The binder covers a mostly helical surface on serine/threonine-protein phosphatase 6 regulatory subunit 2-like, a protein from flowering plants (Mesangiospermae). Nonpolar side chains make up much of this surface, with polar residues among them and loops at its edges. The structures and binding outcomes described here all come from computation, and none has been measured.

The target sequence, which may be one domain of the protein: MFVVAFFFFFLQVETILDKDSYTLEELLDEDEIIQECKALNNRLINFLREKPQVEQLLRYIVEEADSDAEKKRTIKFPFIACEIFTCEVDIILRTLVDDRELMDLLFSFLEPDRNHSTQLAGYFSKVVICLLMRKTMPFMNYIQVSNLPY

The starting design, a 93-residue minibinder with three helices: EEEFENNLSDFFDALYRILKRIYDIIKDNEDGDEDDELNKLFIRIYDRFKRVYKKFKDGLEEDAGKDAFQTFLRIIKALSNDEDDEDDEDDED

Structure prediction before any mutation:
Amino acid sequence: MFVVAFFFFFLQVETILDKDSYTLEELLDEDEIIQECKALNNRLINFLREKPQVEQLLRYIVEEADSDAEKKRTIKFPFIACEIFTCEVDIILRTLVDDRELMDLLFSFLEPDRNHSTQLAGYFSKVVICLLMRKTMPFMNYIQVSNLPY
Amino acid sequence: EEEFENNLSDFFDALYRILKRIYDIIKDNEDGDEDDELNKLFIRIYDRFKRVYKKFKDGLEEDAGKDAFQTFLRIIKALSNDEDDEDDEDDED
């Protein structure tokens, strides 16, 4: 009995991916999303690596939620986004670091006019350190030529 | 190549400005709760970076700067991964 329920639990990401349409938020809300990323689920990774998904993941980290947003938006999704960027899936980091618009979005967190919560600063810093360690040369090139706010 | 040497100085300066800005953001928000473990980790990384950056700025030769940067990368890896239970190498400072 538990073995059958356990298999259905691990298939829930695949069930979402089998739908005619689905959203990033549906995937992020699944308990096994990080495990599936670390297992290099090809269908999941091919969805997450696309620029619109990387952009939305970045916005969860760098933008404050609306004052009436649910805990998923304010707590869960920023955490999951950070974990996705830092769980060693190279192709997702490559989409980010190779796209000037996405890197500018990431570093918009440092703009003086942004609201800077301590929680989001921690997630932002973890992503920046990951890029420094895993994508050193593209990261060096970006920060040397960019007019970063600070 | 030779641009690496010039780029290293520009890189350290740019990296310092970014890390200091993050540090200032964290400190300006005060110590919210005791559950800011990522912020504590970042502060430790920043403090070690400041030592590396000072050695680089005070360095009389290019090799000291390269060695300082490689040491900093090893420190980040150790602090970030909880990999103290990996075979710790005898890495002198």

Each mutant is made from the baseline, the best design so far, and compared with it. Mutations are always in the binder, and every residue numbered above 100 belongs to the target.

## Mutant 1: positions 11, 18, 22 and 29

This mutant combines Phe11 to Trp, Ile18 to Lys, Ile22 to Leu and Asn29 to Gln. On helix 1, Phe11 lies against the target's Leu132, Met140, Ile143 and Gln144, Ile18 against Phe107, Ile143 and Leu148, and Ile22 against Phe124 and Ser125. Asn29, in the following loop, hydrogen-bonds to the His116 backbone and touches Thr118.

The mutant is expected to be a much weaker binder, and it has no reliable bound structure. Burying a charged lysine among nonpolar residues is a plausible cost, but any of the four mutations could contribute.

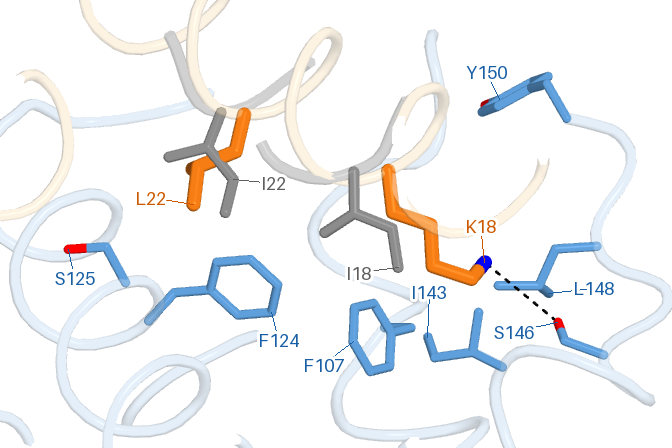
Ile18 to Lys and Ile22 to Leu near Phe107, Phe124, Ser125 and Ile143, with old side chains in gray, new ones in orange and target residues in blue. Each close-up shows one of several predicted models, with close polar atoms joined by dashes; only those that persist from model to model count as bonds in the text.

## Mutant 2: position 21

Arg21 to Asn changes a helix 1 residue that hydrogen-bonds to the backbone of the target's Leu110 and rests against Leu110 and Tyr150.

A much weaker binder is expected, with its placement on the target uncertain. Asparagine is probably too short to reach that backbone, and it lacks arginine's long stem for packing.

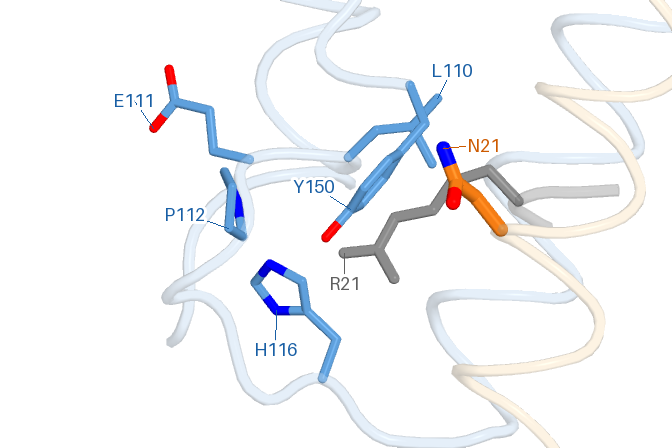
Arg21 to Asn beside the target's Leu110, Glu111 and Tyr150.

## Mutant 3: position 72

Phe72, on helix 3, only grazes the target's Leu132. The mutation is Phe72 to Tyr.

Although it adds just a hydroxyl, the result is expected to be a much weaker binder, and no dependable complex emerges. So light a contact does not explain this. The hydroxyl may disturb the binder's own core.

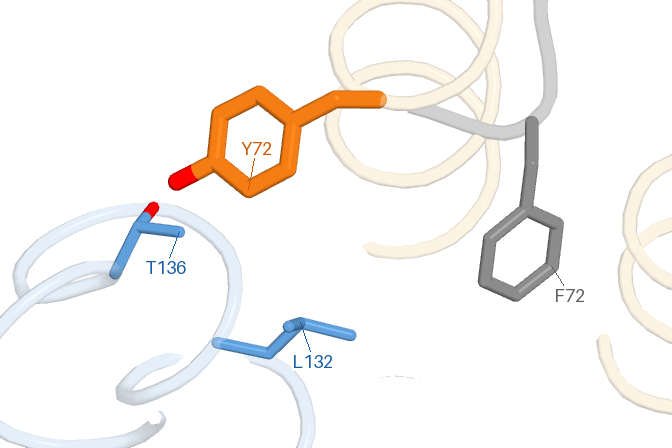
Phe72 to Tyr, laid onto the baseline's pose, near the target's Leu132 and Thr136.

## Mutant 4: position 42

Phe42 to Ile replaces a helix 2 ring that sits against the target's Ser125.

This mutant is expected to bind much more weakly, and it finds no settled position. Isoleucine is shorter and branches next to the backbone, so it may fail to span the gap to the target's helix.

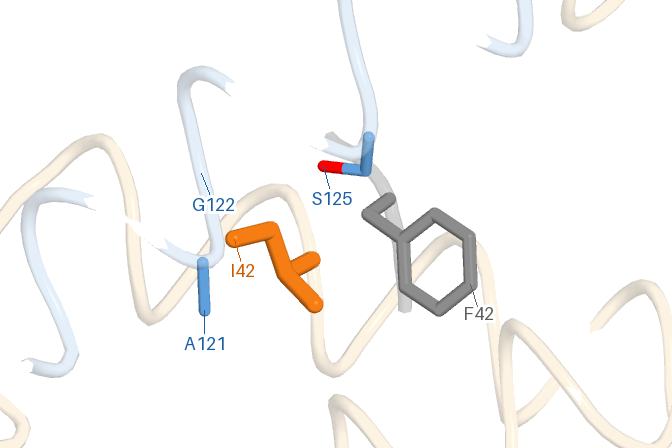
Phe42 to Ile opposite the target's Ala121, Gly122 and Ser125.

## Mutant 5: position 76

Ile76 on helix 3 contacts the target's Met133. Here the mutation is Ile76 to Trp.

The prediction is a much weaker binder with no clear binding mode. Tryptophan suits a methionine neighbour chemically, so its bulk is the likelier problem.

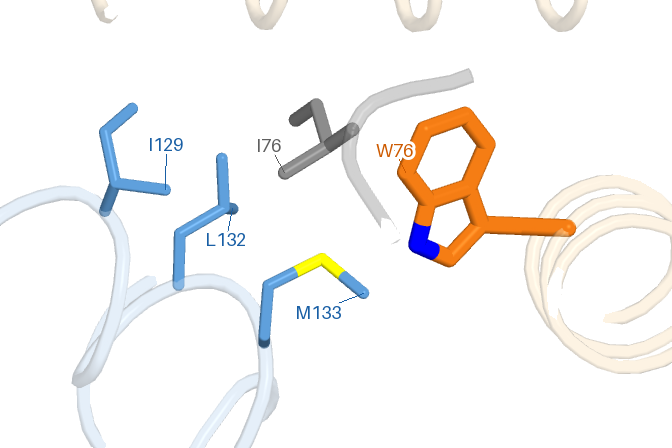
Ile76 to Trp, overlaid on the baseline's pose, with the target's Ile129, Leu132 and Met133.

## Mutant 6: position 14

Ala14 to Ile enlarges a helix 1 residue whose methyl group meets the target's Ile143.

The mutant is expected to be a far weaker binder and cannot be placed reliably. The helices probably approach too closely here to admit a branched side chain.

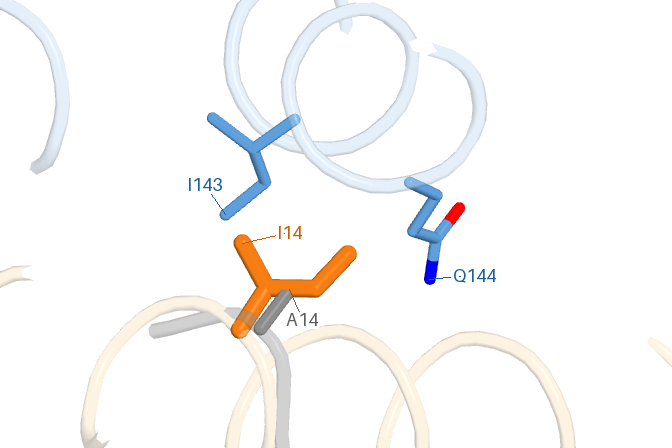
Ala14 to Ile, set onto the baseline's pose, facing the target's Ile143 and Gln144.

## Mutant 7: positions 29, 36, 73 and 80

Asn29 to Gln comes with Asp36 to Lys, Leu73 to Tyr and Ser80 to Asp. Asn29 bonds to the target's His116 backbone and touches Thr118, while Leu73 on helix 3 brushes Met133. Neither Asp36, in a loop, nor Ser80, on helix 3, has a lasting target contact.

Together they are expected to give a much weaker binder, without a trustworthy bound structure. Gln29 also appears in mutant 1, but never alone, so the cause remains open.

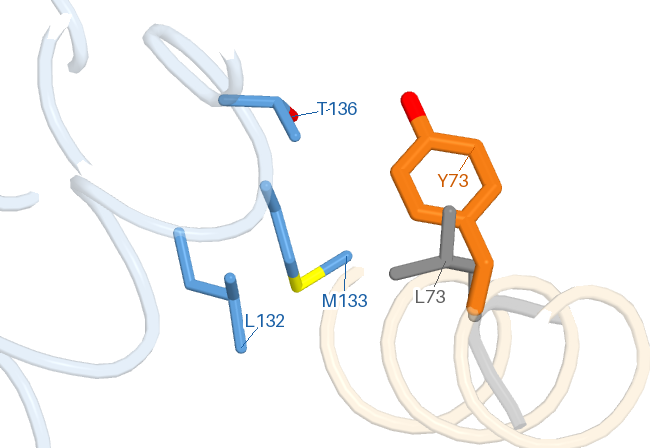
Leu73 to Tyr near the target's Leu132, Met133 and Thr136.

## Mutant 8: position 25

Ile25 to Thr alters a helix 1 residue that leans on the target's His116.

A far weaker binder is expected, and its pose is unresolved. Threonine keeps the branching but is smaller and polar, which suggests that nonpolar cover of this target loop matters.

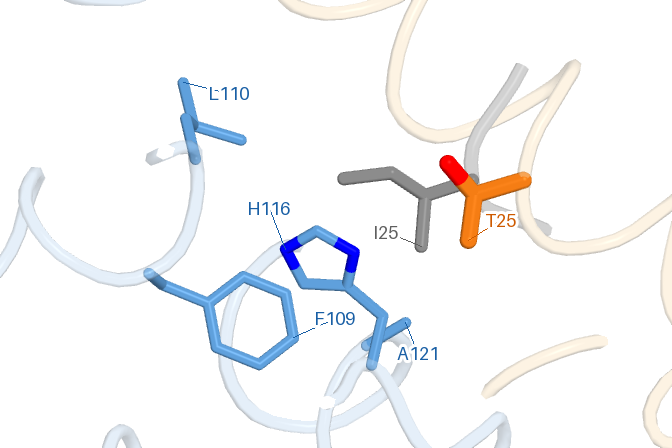
Ile25 to Thr, laid onto the baseline's pose, near the target's Leu110, His116 and Ala121.

## Mutant 9: position 18

Ile18 to Val removes one carbon from the side chain facing the target's Phe107, Ile143 and Leu148.

This mutant is expected to be a much stronger binder and becomes the baseline. Val18 keeps Phe107 and Ile143 but gives up Leu148. Elsewhere on helix 1, Ala14 now reaches Gln144, Ile22 reaches Val128, and Ile25 reaches Leu110. A smaller side chain that stays nonpolar, unlike the earlier lysine, seems to let the whole helix sit closer.

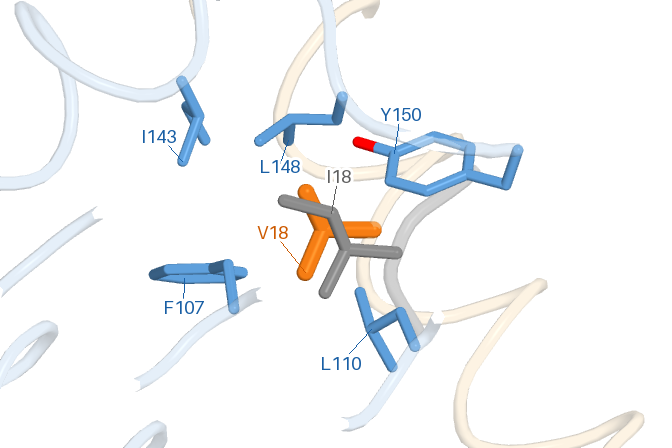
Ile18 to Val among the target's Phe107, Ile143 and Leu148.

## Mutant 10: position 39

Asn39 on helix 2 hydrogen-bonds to the backbone of the target's Thr118 and Gly122. The mutation is Asn39 to Ala.

The expected result is a weaker binder. Ala39 makes only faint contact with those residues, and the binder's Ala14, Ile22 and Phe42 lose touch with Gln144, Val128 and Ile129, respectively. The amide's hydrogen bonds probably help hold the wider interface in register.

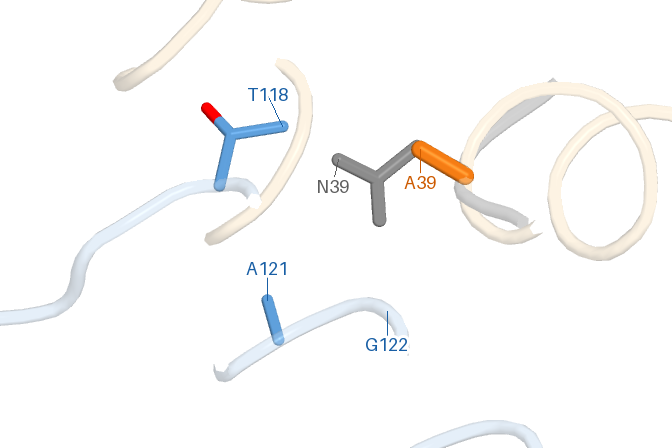
Asn39 to Ala beside the target's Thr118, Ala121 and Gly122.

## Mutant 11: positions 10, 14, 25 and 80

The mutations are Asp10 to His, Ala14 to Met, Ile25 to Tyr and Ser80 to Trp. Asp10 on helix 1 skims the target's Gln144, Ala14 meets Ile143 and Gln144, and Ile25 covers Leu110 and His116. Ser80 has no consistent partner.

This combination is expected to be a much weaker binder, with no credible docked arrangement. All four side chains grow. Crowding at position 14 would agree with mutant 6, though it is not isolated here.

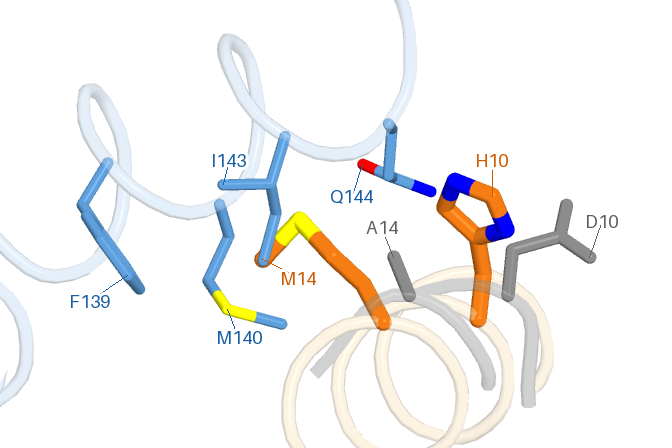
Ala14 to Met and Asp10 to His, overlaid on the baseline's pose, near the target's Met140, Ile143 and Gln144.

## Mutant 12: positions 11, 17, 39 and 45

Phe11 to Tyr joins Arg17 to Lys, Asn39 to Leu and Ile45 to Val. In the baseline, Phe11 touches the target's Met140 and Gln144, and Arg17 on helix 1 grazes Tyr150. Asn39 bonds to the Thr118 and Gly122 backbone, and Ile45 on helix 2 rests on Ile129.

The mutant is expected to be a far weaker binder whose position is ill defined. Leucine cannot make the hydrogen bonds of Asn39, a likely cost given mutant 10, but the other mutations may add to the loss.

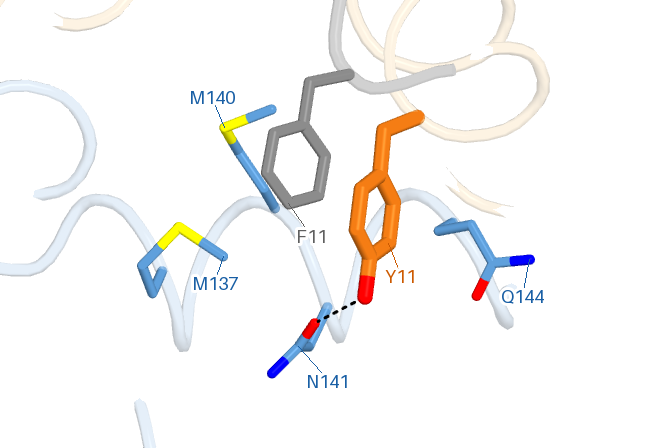
Phe11 to Tyr near the target's Met137, Met140 and Gln144.

## Mutant 13: positions 17, 29, 38 and 42

This mutant carries Arg17 to Lys, Asn29 to Leu, Leu38 to Asn and Phe42 to Met. Arg17 lightly touches the target's Tyr150, and Asn29 bonds to the His116 backbone. On helix 2, Leu38 contacts Gly122, Tyr123 and Lys126, while Phe42 contacts Ser125 and Ile129.

A stronger binder is expected, and all four mutations enter the baseline. Lys17 still only skims Tyr150. Leu29 trades the hydrogen bond for packing along His116, Ser117 and Thr118. Asn38 leaves Tyr123 but keeps its other partners and bonds to the Gly122 backbone. Met42 adds Val128, perhaps because a long, flexible chain reaches where the isoleucine of mutant 4 could not.

Elsewhere, the binder's Asp10, Asn39 and Leu41 gain contact with Gln144, Ala121 and Ile129, respectively, while Ile22 loses Val128. The gain belongs to the set, since none of these mutations is tested alone.

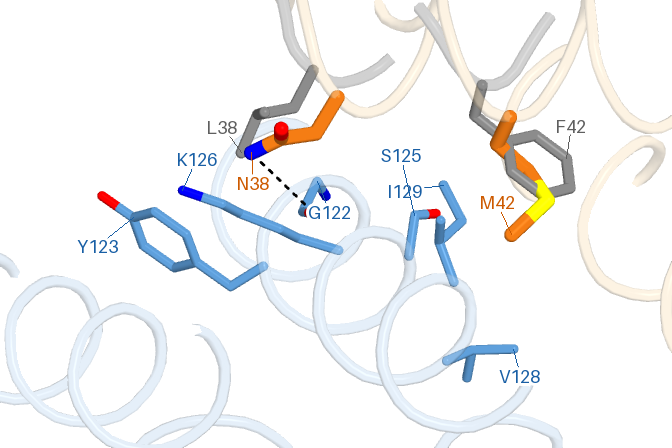
Leu38 to Asn and Phe42 to Met along the target's Gly122, Ser125, Lys126, Val128 and Ile129.

## Mutant 14: position 11

Phe11 to Ser removes a ring that now lies against the target's Met137, Met140 and Gln144.

The mutant is expected to be a stronger binder and takes over as the baseline. Ser11 hydrogen-bonds to Gln144, the binder's Phe4 comes to rest on Met137, and its Lys77 ends up near the like-charged Arg134. A small polar residue apparently suits the glutamine better than a ring does. That reading fits the earlier Trp11 and Tyr11 mutants, though both carry other mutations.

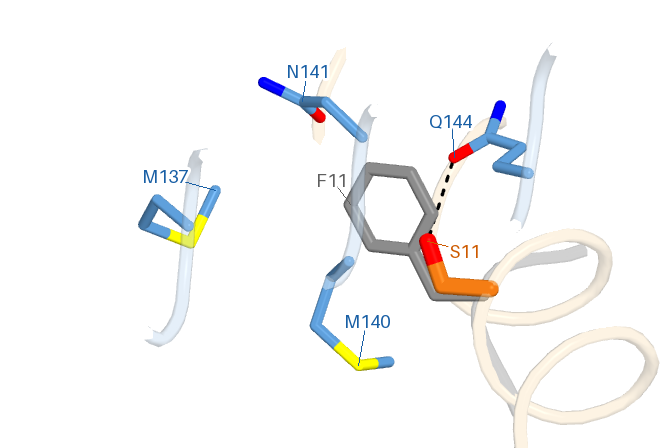
Phe11 to Ser beside the target's Met137, Met140 and Gln144.

## Mutant 15: position 77

Lys77 to Glu reverses the charge of a helix 3 residue that touches the target's Met133 and lies close to Arg134.

This mutant is expected to bind about as well as the baseline, so it is not kept. Glu77 retains Met133 and forms a salt bridge with Arg134, but Phe4 loses Met137 and Asn38 loses its bond to Gly122. These losses may offset the gain, or the salt bridge may be worth little in contact with water.

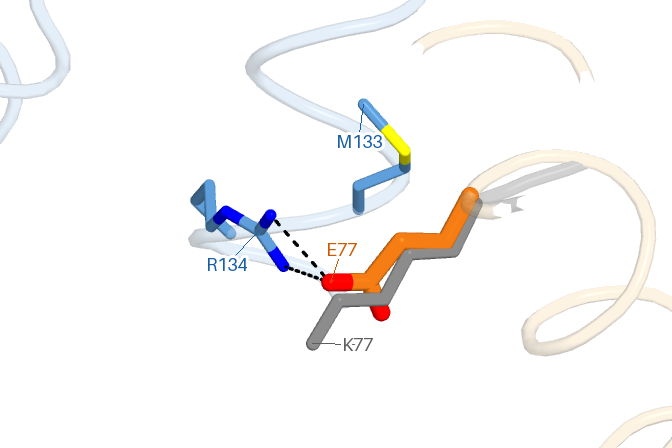
Lys77 to Glu next to the target's Met133 and Arg134.

## Mutant 16: position 73

Leu73 on helix 3 now sits against the target's Leu132. The mutation is Leu73 to Lys.

A weaker binder is expected, and the baseline stands. Lys73 touches Met133 and hydrogen-bonds to Thr136 instead. The binder's Phe72 also loses Leu132, Met42 loses Val128, and Lys77 moves away from Arg134. The new bond and the eased repulsion seem not to repay the lost nonpolar packing.

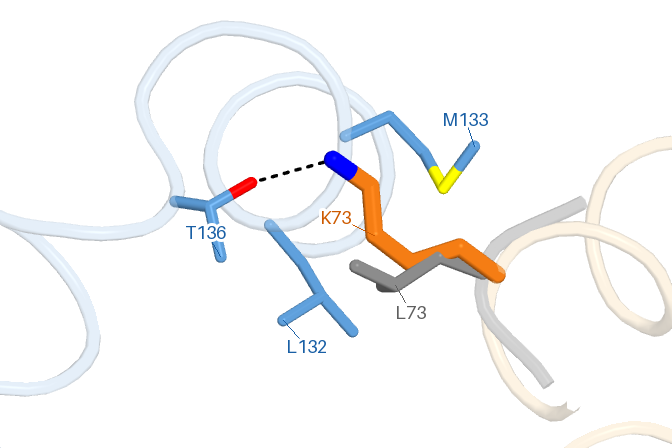
Leu73 to Lys near the target's Leu132, Met133 and Thr136.

## What the predictions favor

The best design is mutant 14, which carries Phe11 to Ser, Arg17 to Lys, Ile18 to Val, Asn29 to Leu, Leu38 to Asn and Phe42 to Met. It is expected to be a much stronger binder than the starting design, and its interface is modelled with confidence.

Its sequence: EEEFENNLSDSFDALYKVLKRIYDIIKDLEDGDEDDENNKLMIRIYDRFKRVYKKFKDGLEEDAGKDAFQTFLRIIKALSNDEDDEDDEDDED

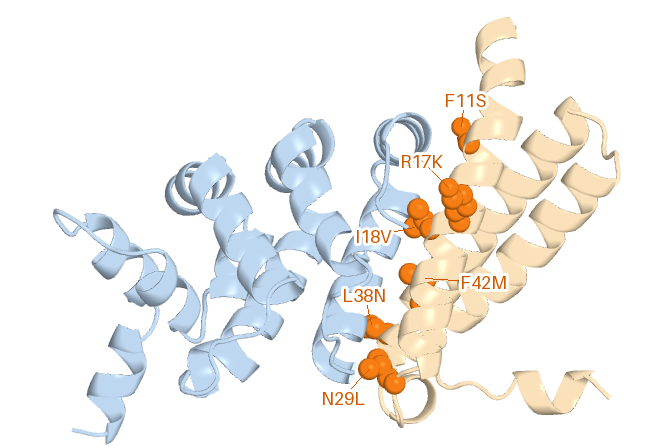
The whole final complex, with the target in pale blue, the binder in pale orange and side chains that differ from the start as orange spheres.

On helix 1, the predictions favor small side chains facing the target's Phe107, Ile143 and Gln144: serine at binder position 11, alanine at 14 and valine at 18. Further along, they favor the reach of Arg21, which bonds to the Leu110 and Glu111 backbone, and nonpolar Ile25 over Leu110 and His116.

On helix 2, they favor Asn39 for bonding to the Thr118 and Gly122 backbone, and a long nonpolar residue at 42 over Ser125, Val128 and Ile129. Met42, Asn38 and the loop's Leu29 are supported only as a group, together with Lys17. On helix 3, they favor keeping Phe72, Leu73 and Ile76 against Leu132 and Met133, while reversing the charge at 77 makes little predicted difference.

The changes to avoid, on these predictions, are added bulk at 14 or 76, shorter side chains at 21, 39 or 42, and polar groups at 25, 72 or 73.